Designing a minibinder against a putative universal stress protein

This site asks a small protein to handle two kinds of chemistry at once. It offers nonpolar side chains that need shelter from water, and beside them a strand whose backbone amides and carbonyls need hydrogen-bond partners. The target is a putative universal stress protein from an unclassified Halodesulfovibrio, possibly just one domain of it, and the binder has 71 residues. All structures and binding effects described here are computed predictions, not measurements.

Target sequence: MKPQKILVPIDGSIPSKNAAKYAASLASQNGAKVILLHVYGPISQLLSGKGLQLVKEELSGHAEKLLQEYKVLLEDCGASVTTISRAGGTGNVILNVADEIGCDLIVMGSRGHSAIEGAIMGSVAIKVLHGAKCPVLVTRQLREYYPDQACFV

Starting binder: SEDEEMEEFFRQALRLFLKNGIQRVAMRVSRKMKKFARKLMRDQRKAAEARGLPFSLTIQYDDGEIESDSN

Structure prediction before any mutation:
Amino acid sequence: MKPQKILVPIDGSIPSKNAAKYAASLASQNGAKVILLHVYGPISQLLSGKGLQLVKEELSGHAEKLLQEYKVLLEDCGASVTTISRAGGTGNVILNVADEIGCDLIVMGSRGHSAIEGAIMGSVAIKVLHGAKCPVLVTRQLREYYPDQACFV
Amino acid sequence: SEDEEMEEFFRQALRLFLKNGIQRVAMRVSRKMKKFARKLMRDQRKAAEARGLPFSLTIQYDDGEIESDSN
Repeated sequence: MKPQKILVPIDGSIPSKNAAKYAASLASQNGAKVILLHVYGPISQLLSGKGLQLVKEELSGHAEKLLQEYKVLLEDCGASVTTISRAGGTGNVILNVADEIGCDLIVMGSRGHSAIEGAIMGSVAIKVLHGAKCPVLVTRQLREYYPDQACFV
Repeated sequence: SEDEEMEEFFRQALRLFLKNGIQRVAMRVSRKMKKFARKLMRDQRKAAEARGLPFSLTIQYDDGEIESDSN
């Protein structure tokens, strides 16, 4: 059966933008939904009360803005796009959300400059490839390859 | 069949990636897809070589086995 729900982790980087565009193109061509996920960092256990609330609001607000930017990026691709944000460790959150929503494909980019030179994948991608219960596609392209068009064909 | 639809999806995905400059791909698939995955690696290598492009594909199976090919 073709994938129906495609989970796409995003972090604002060029690799994640390209991964989202590829996922949306595949989704459009196959009648699938794209679910964008942004994971923001764990919040310090030393924070409580008003300080904790202020940090949560700032991180949640940033996540909402980032996810909206991606929805705009993908709006002409012809795929259904929804969004999720979560706090926590990136790899674990991706795996947990994948189980929660019952996605049947994960598409993600590599971390680019954060990975060892020559390596295709960063530590999050390795963790997801190892722990996922559905197929995973991890892609890497040259840093300068960022085409003008909204969707790849 | 369901297996054929998933296989065609992966072929479509890799064609799209190659067409748009993705030369390095890692995939996770079920162990039962091993025959397909090996054919996909051969076909993708041929497609990349015909276009003079670099190729790298790493397959991780759900039992932990890893296979890779590159030029």

In the starting model, the binder's first helix lies across target P3, Y22, L26, L105 and L137, while its first strand pairs with the target's backbone from V136 to R140. Mutations always refer to the binder. Each variant is made from, and compared with, the parent sequence, meaning the best design up to that point.

A13P scores far below the parent sequence. Binder A13 sits in the first helix against target L26, and with proline there the model cannot place the binder reliably. Proline lacks a backbone NH and can bend a helix, a change that this parent's arrangement may not accommodate.

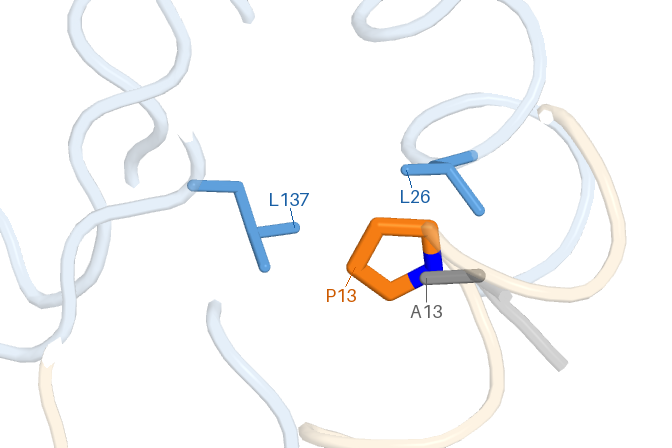
A13P superimposed on the parent's pose near target L26 and L137, with the old side chain in gray, the new one in orange and target residues in blue. Throughout, dashed lines are the polar contacts of just the one model drawn; the text follows the consensus of the predictions, so the two can differ.

K19E leaves predicted binding about the same. Binder K19, late in the first helix, rests against target V153 and hydrogen-bonds to its backbone, whereas glutamate only grazes it. Binder N20 also loses its bond to V153, and binder F17 its contact with target L26. The lysine's positive charge appears dispensable here, but the parent is kept.

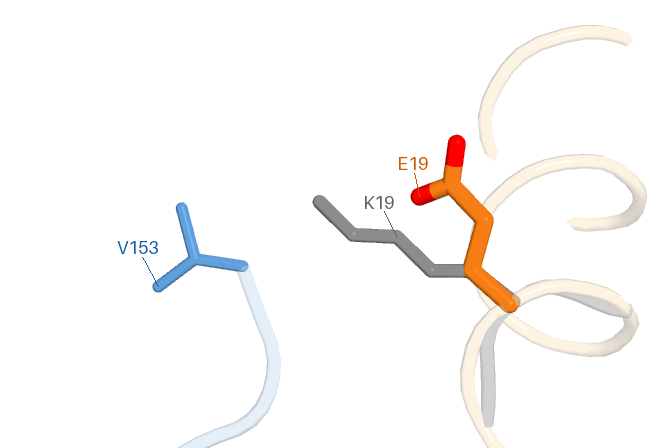
K19E beside target V153.

With E5N+F9R+A26E, predicted affinity is much lower. In the parent's helix, E5 touches target M1 and F9 nestles among target P3, L26, N30 and L105; in its strand, A26 meets target M121 and pairs with V138. The variant has no dependable bound structure. Putting charges at two largely nonpolar contacts is a plausible cause, though the mutations cannot be judged separately.

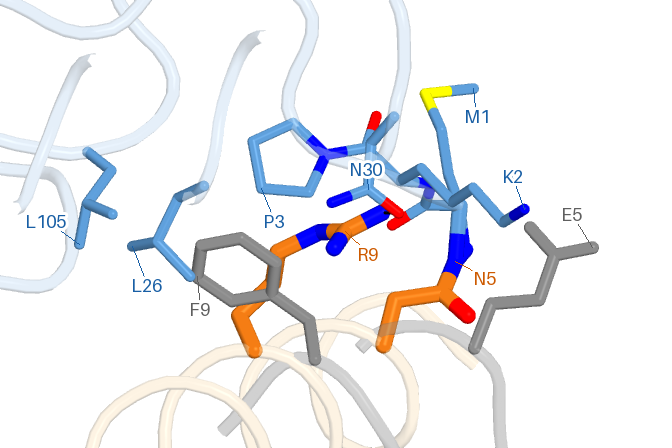
F9R and E5N with target M1, K2, P3, L26, N30 and L105.

A13D comes out far behind in the prediction. The methyl group that met target L26 becomes a carboxylate, and the binder's position becomes uncertain. Aspartate probably pays heavily to shed its water beside a leucine that offers no polar partner.

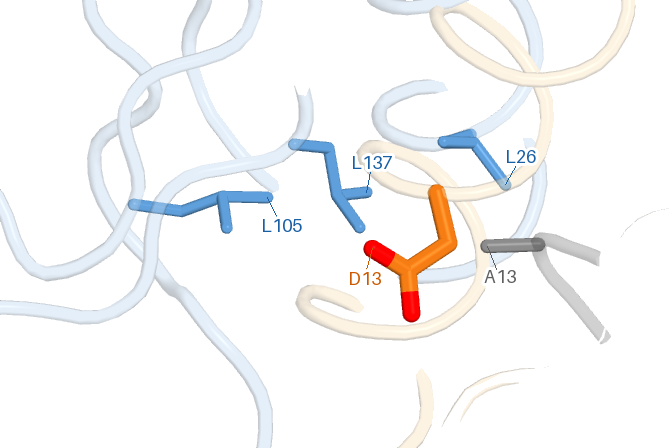
A13D overlaid on the parent's pose, with target L26, L105 and L137.

For V25Y, predicted binding is weaker. Binder V25, in the first strand, only brushes target I120 and V138, and tyrosine keeps just the faint V138 contact. Binder R24 loses touch with target I120, and binder N20 loses its bond to target V153. The ring adds bulk without finding new packing, and may nudge its neighbors out of place.

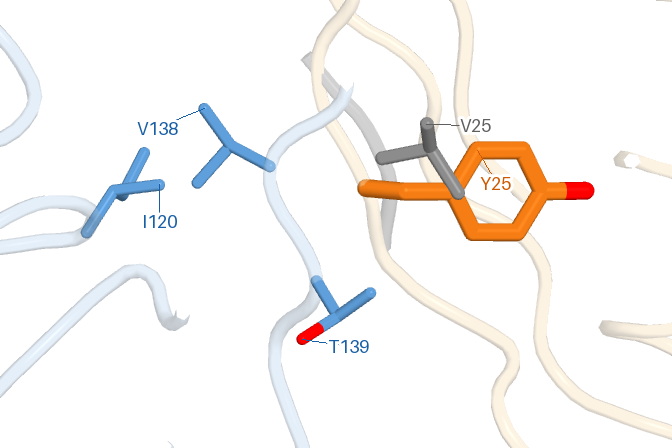
V25Y near target I120, V138 and T139.

F9L scores below the parent sequence. The phenylalanine in the binder's helix spans target P3, L26, N30 and L105, while the leucine variant cannot be docked with confidence. Leucine is also nonpolar, so the result suggests that the ring's size and flat shape matter.

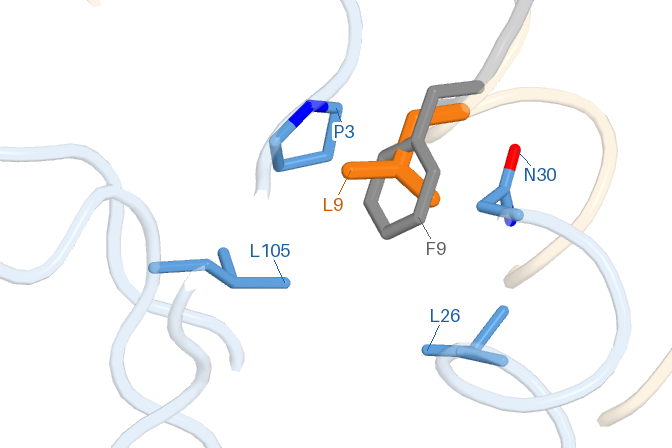
F9L among target P3, L26, N30 and L105.

L16Y lowers the predicted affinity. Binder L16 fits its helix against target L26, F152 and V153, and tyrosine yields no trustworthy placement. A longer, rigid side chain with a polar tip may be awkward in a space that leucine already fills.

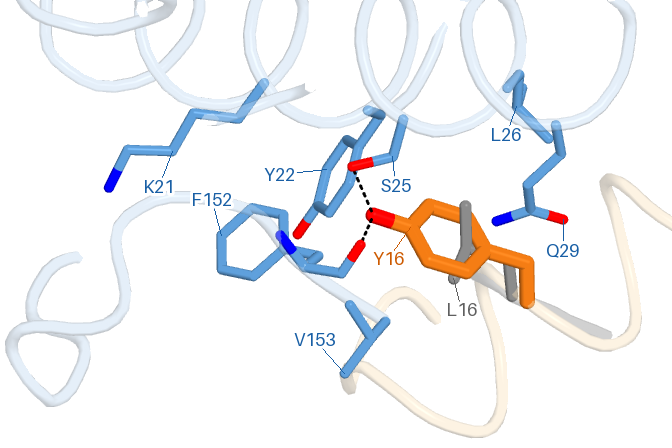
L16Y with target Y22, L26, F152, V153 and nearby residues.

F17Q comes out behind in the prediction. From the first helix, binder F17 covers target Y22, L26, L137 and T139, but glutamine makes only a glancing contact with Y22. Binder A13 gains a backbone hydrogen bond to target Y22 and binder I22 reaches target F152, while binder N20 loses its hold on Y22 and binder K19 its bond to target V153. A polar amide seems a poor substitute for the ring over this mostly nonpolar surface.

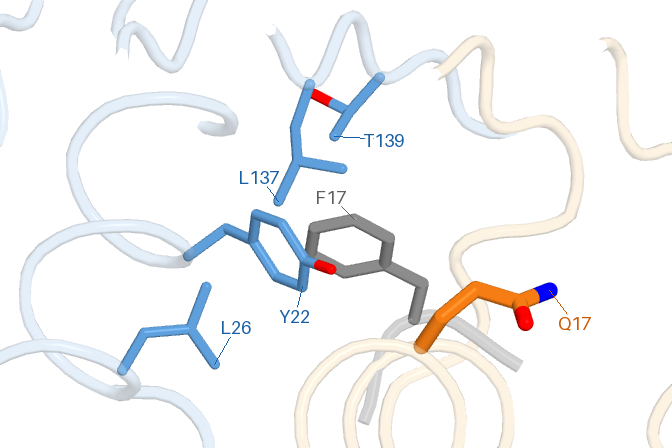
F17Q facing target Y22, L26, L137 and T139.

R24Q scores above the parent sequence. Binder R24, in the first strand, touches target I120 and pairs backbone to backbone with target R140, which brings two positive charges close together. Glutamine gives up I120 but keeps the pairing and the packing against R140, and adds a hydrogen bond to it. Relief of charge repulsion is a likely reason for the gain. R24Q is carried forward into the parent.

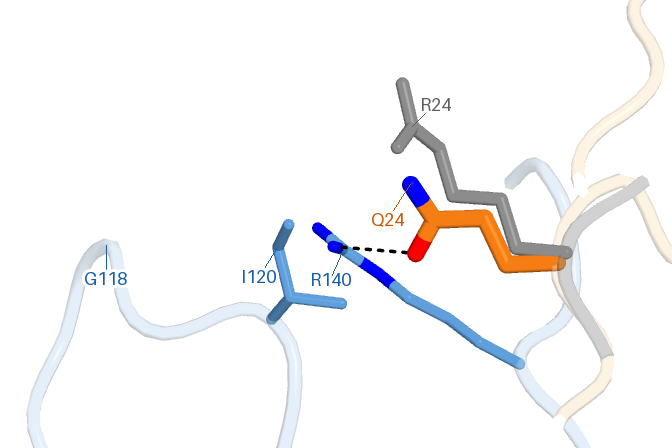
R24Q with target G118, I120 and R140.

G21A gives weaker predicted binding. Binder G21 forms the turn between helix and strand, lightly touching target Q141 and L142; alanine instead skims target R143 and Y146. Binder Q24 gains a bond to the backbone of target G118, but binder F17 leaves target L26 and L137, and binder N20 loses its backbone bond to target Y22. In this parent, the stiffer turn appears to disturb the helix without securing a good contact of its own.

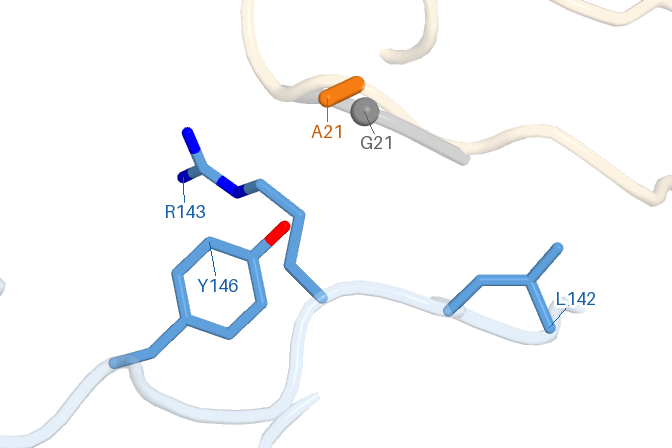
G21A near target L142, R143 and Y146.

E5W+L16I+R28H falls far below the parent sequence in score. In the binder's helix, E5 has only a slight contact with target M1 and K2, while L16 lies against target Y22, L26, F152 and V153. In the strand, R28 hydrogen-bonds to the backbone of target L129, H130 and A132. No reliable complex emerges. Histidine lacks arginine's reach and isoleucine is less suited to a helix than leucine, but neither can be singled out.

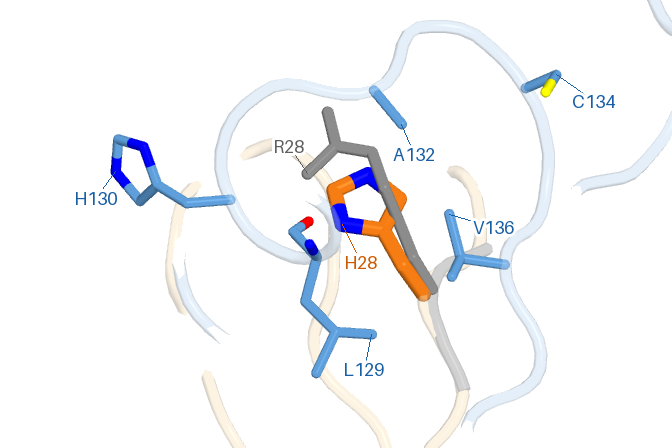
R28H with target L129, H130, A132, C134 and V136.

Predicted affinity is far lower for Q12L+G21I+Q60I. Binder Q12 hydrogen-bonds from the helix to target Q29 and N30, while G21 in the turn and Q60 in the second strand only graze the target, the latter at L129 and H130. The variant's pose is unresolved. Leucine cannot make those hydrogen bonds, and isoleucine may strain the turn; their separate costs are unknown.

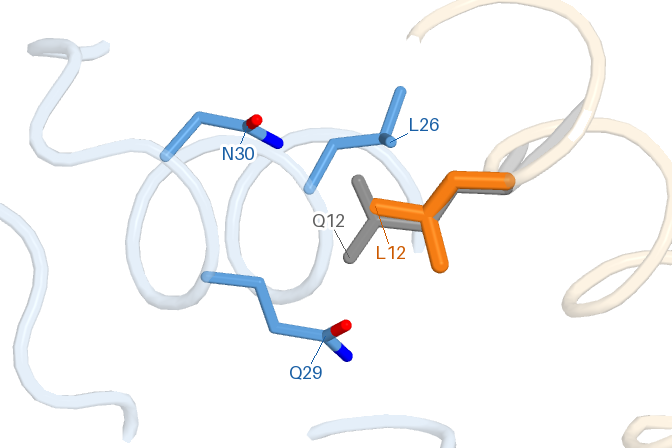
Q12L beside target L26, Q29 and N30.

R28S comes out behind in the prediction. Serine preserves the strand pairing with target V136 and adds a bond to that residue's backbone. It loses arginine's packing against target L129, A132 and V136, along with the bonds to the backbone of L129, H130 and A132. A long side chain ending in hydrogen-bond donors appears well matched to these carbonyls, which serine is too short to reach.

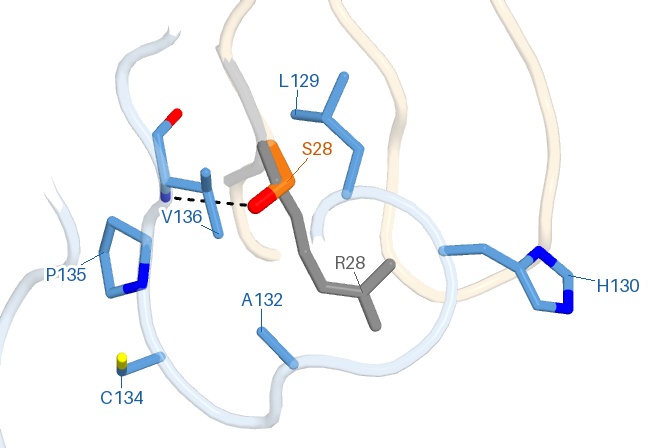
R28S with target L129, H130, A132 and C134 through V136.

With Q12E, predicted binding is weaker. Glutamine's hydrogen bonds to target Q29 and N30 disappear, and glutamate makes no lasting contact, although binder Q60 now rests against target H130. The two side chains have nearly the same shape, so the likely difference is chemical: a carboxylate cannot donate hydrogen bonds and prefers to stay in water.

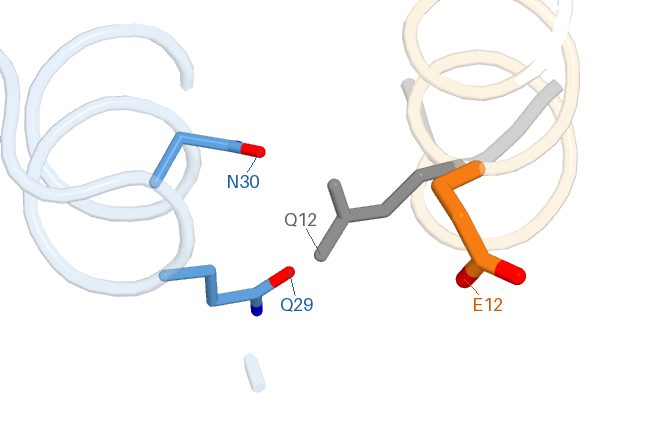
Q12E beside target Q29 and N30.

F9L, now made in the parent carrying R24Q, scores below it. This time a complex is modelled, and leucine retains target P3 and L26 but not N30 or L105. Binder E5 and M6 pick up target K2 and P135, respectively, while binder Q12, F17 and N20 lose interactions with target Q29, L26 and Y22. The smaller side chain seems to leave the patch underfilled and let the helix shift.

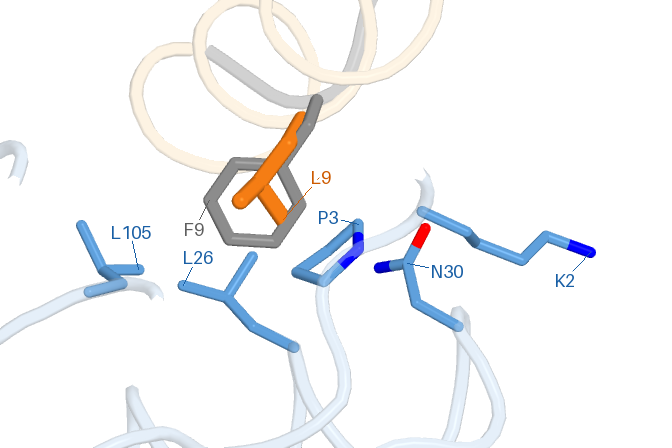
F9L with target K2, P3, L26, N30 and L105.

G21A+Q24V+R51E comes out far ahead in the prediction. In the turn, binder A21 now makes a backbone hydrogen bond with target L142 and packs against R143. V24 gives up glutamine's bonds to target R140 and lies loosely by L137, V138 and T139, while binder Q23 bonds to R140 instead. Position 51, in the second helix, has no persistent target contact before or after. Binder I22 gains target F152, and the backbone bond to target Y22 passes from binder N20 to A13; binder F17 again leaves target L26 and L137.

These changes suggest that the strand has slid along its partner, letting the turn engage the target. G21A scored lower on its own, so its effect appears to depend on context, and no single mutation can take the credit. All three enter the parent sequence.

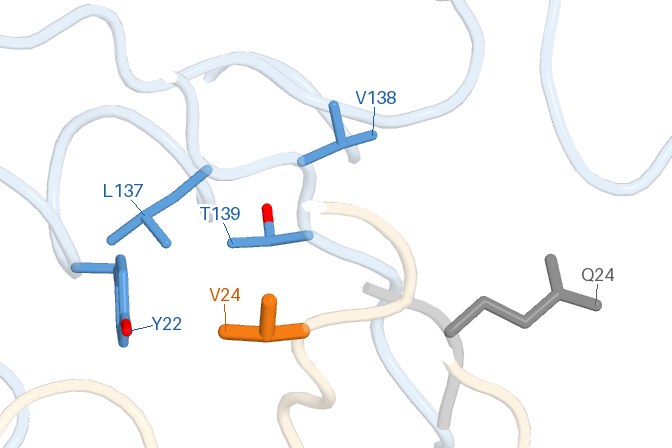
Q24V with target Y22, L137, V138 and T139, the earlier binder superimposed on the variant's pose.

A13P, made in this new parent, raises the predicted affinity. Alanine touched target L26 and made a backbone bond to Y22, whereas proline only brushes Y22. Around it, binder F9 gains target M1, Q12 gains target L26, and R15 hydrogen-bonds to target S25. Binder E2, M6 and F9 lose target M1, P3 and N30, respectively. Proline's own contacts do not explain the gain. It may reshape the helix in a way that suits the rearranged interface, though it did not suit the starting one. A13P is carried forward.

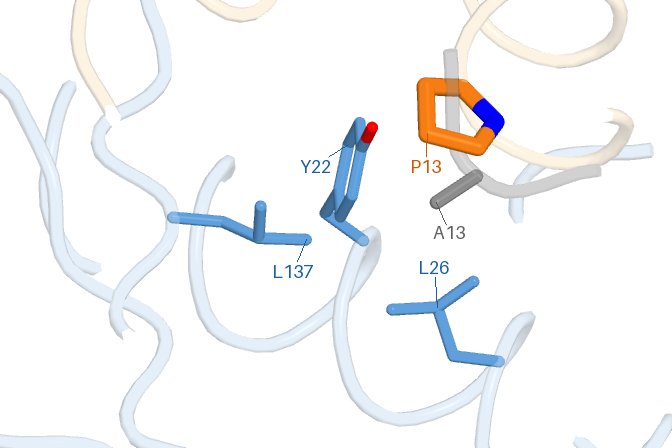
A13P near target Y22, L26 and L137.

L16E+I22V+A26P makes predicted binding much weaker. Binder L16 had covered target Y22, L26 and F152; in the strand, I22 had met target N18, Y22, T139, Q141 and F152, and A26 had touched M121 and L129 while pairing with V138. The model finds no convincing pose. Glutamate brings charge to a nonpolar patch, valine shortens a well-packed side chain, and proline removes a backbone NH from a paired strand. Any or all could be responsible.

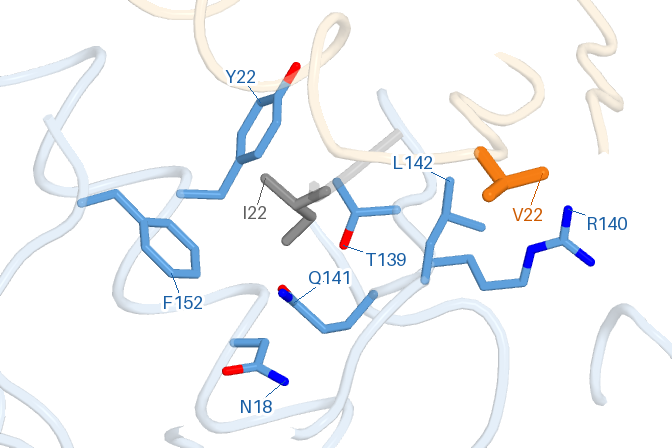
I22V overlaid on the parent's pose, with target N18, Y22, T139 through L142 and F152.

K19V scores far below the parent sequence. Lysine lay against target V153, and with valine the binder's placement is unreliable. That modest contact hardly explains so large a loss. Since glutamate was tolerated in an earlier parent, the trouble may be valine's short, branched shape, which is unfavorable in a helix.

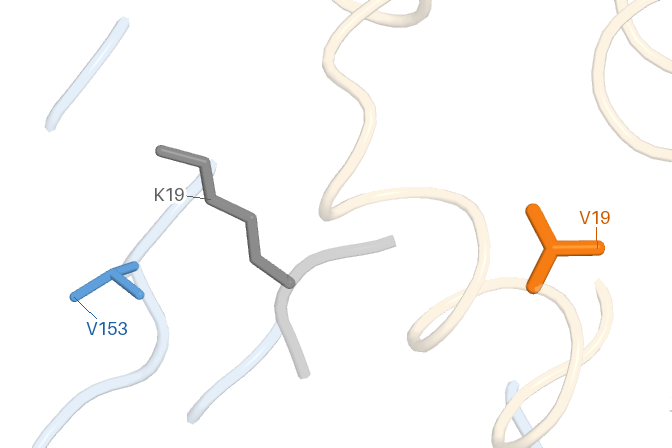
K19V superimposed on the parent's pose beside target V153.

The best design overall differs from the start by A13P+G21A+R24V+R51E. It scores far above the starting binder, and its interface is predicted with confidence.

Final binder: SEDEEMEEFFRQPLRLFLKNAIQVVAMRVSRKMKKFARKLMRDQRKAAEAEGLPFSLTIQYDDGEIESDSN

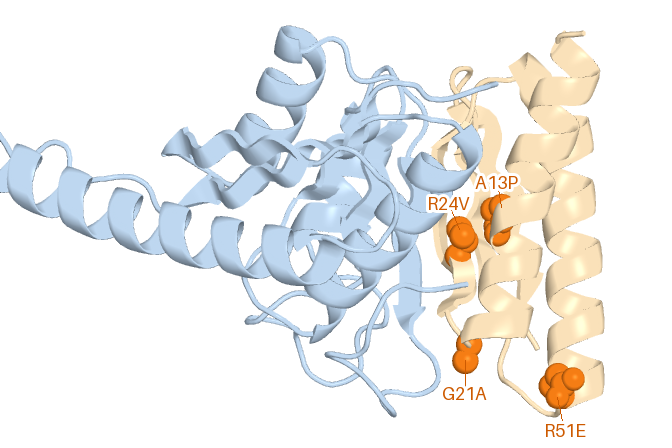
The final complex, with the target in pale blue, the binder in pale orange and side chains that differ from the start as orange spheres.

Against this target, the predictions favor a helix with well-fitted nonpolar side chains: phenylalanine at binder position 9 for target M1, P3 and L105, and leucine at 16 for target Y22, L26 and F152. Phenylalanine also beats glutamine at 17, although that comparison precedes its move to target L142. Position 12 favors a neutral amide near target Q29, and 19 accepts lysine or, in the starting design, glutamate.

The favored strand pairs its backbone with target V136, V138 and R140, continuing to L142 through the turn. In the best model, binder I22 packs between target Y22 and F152, A26 lies by target M121 and L129, and position 24 is uncharged. Binder position 28 favors arginine, which reaches the backbone of target L129 and A132.

The predictions argue against charges on the nonpolar face, a positive charge beside target R140, shorter side chains at binder positions 9 and 28, tyrosine at 16 or 25, and valine at 19. They favor alanine at 21 only alongside V24 and E51, and proline at 13 only once those three are in place, so such backbone-shaping mutations need to be judged again whenever the parent sequence changes.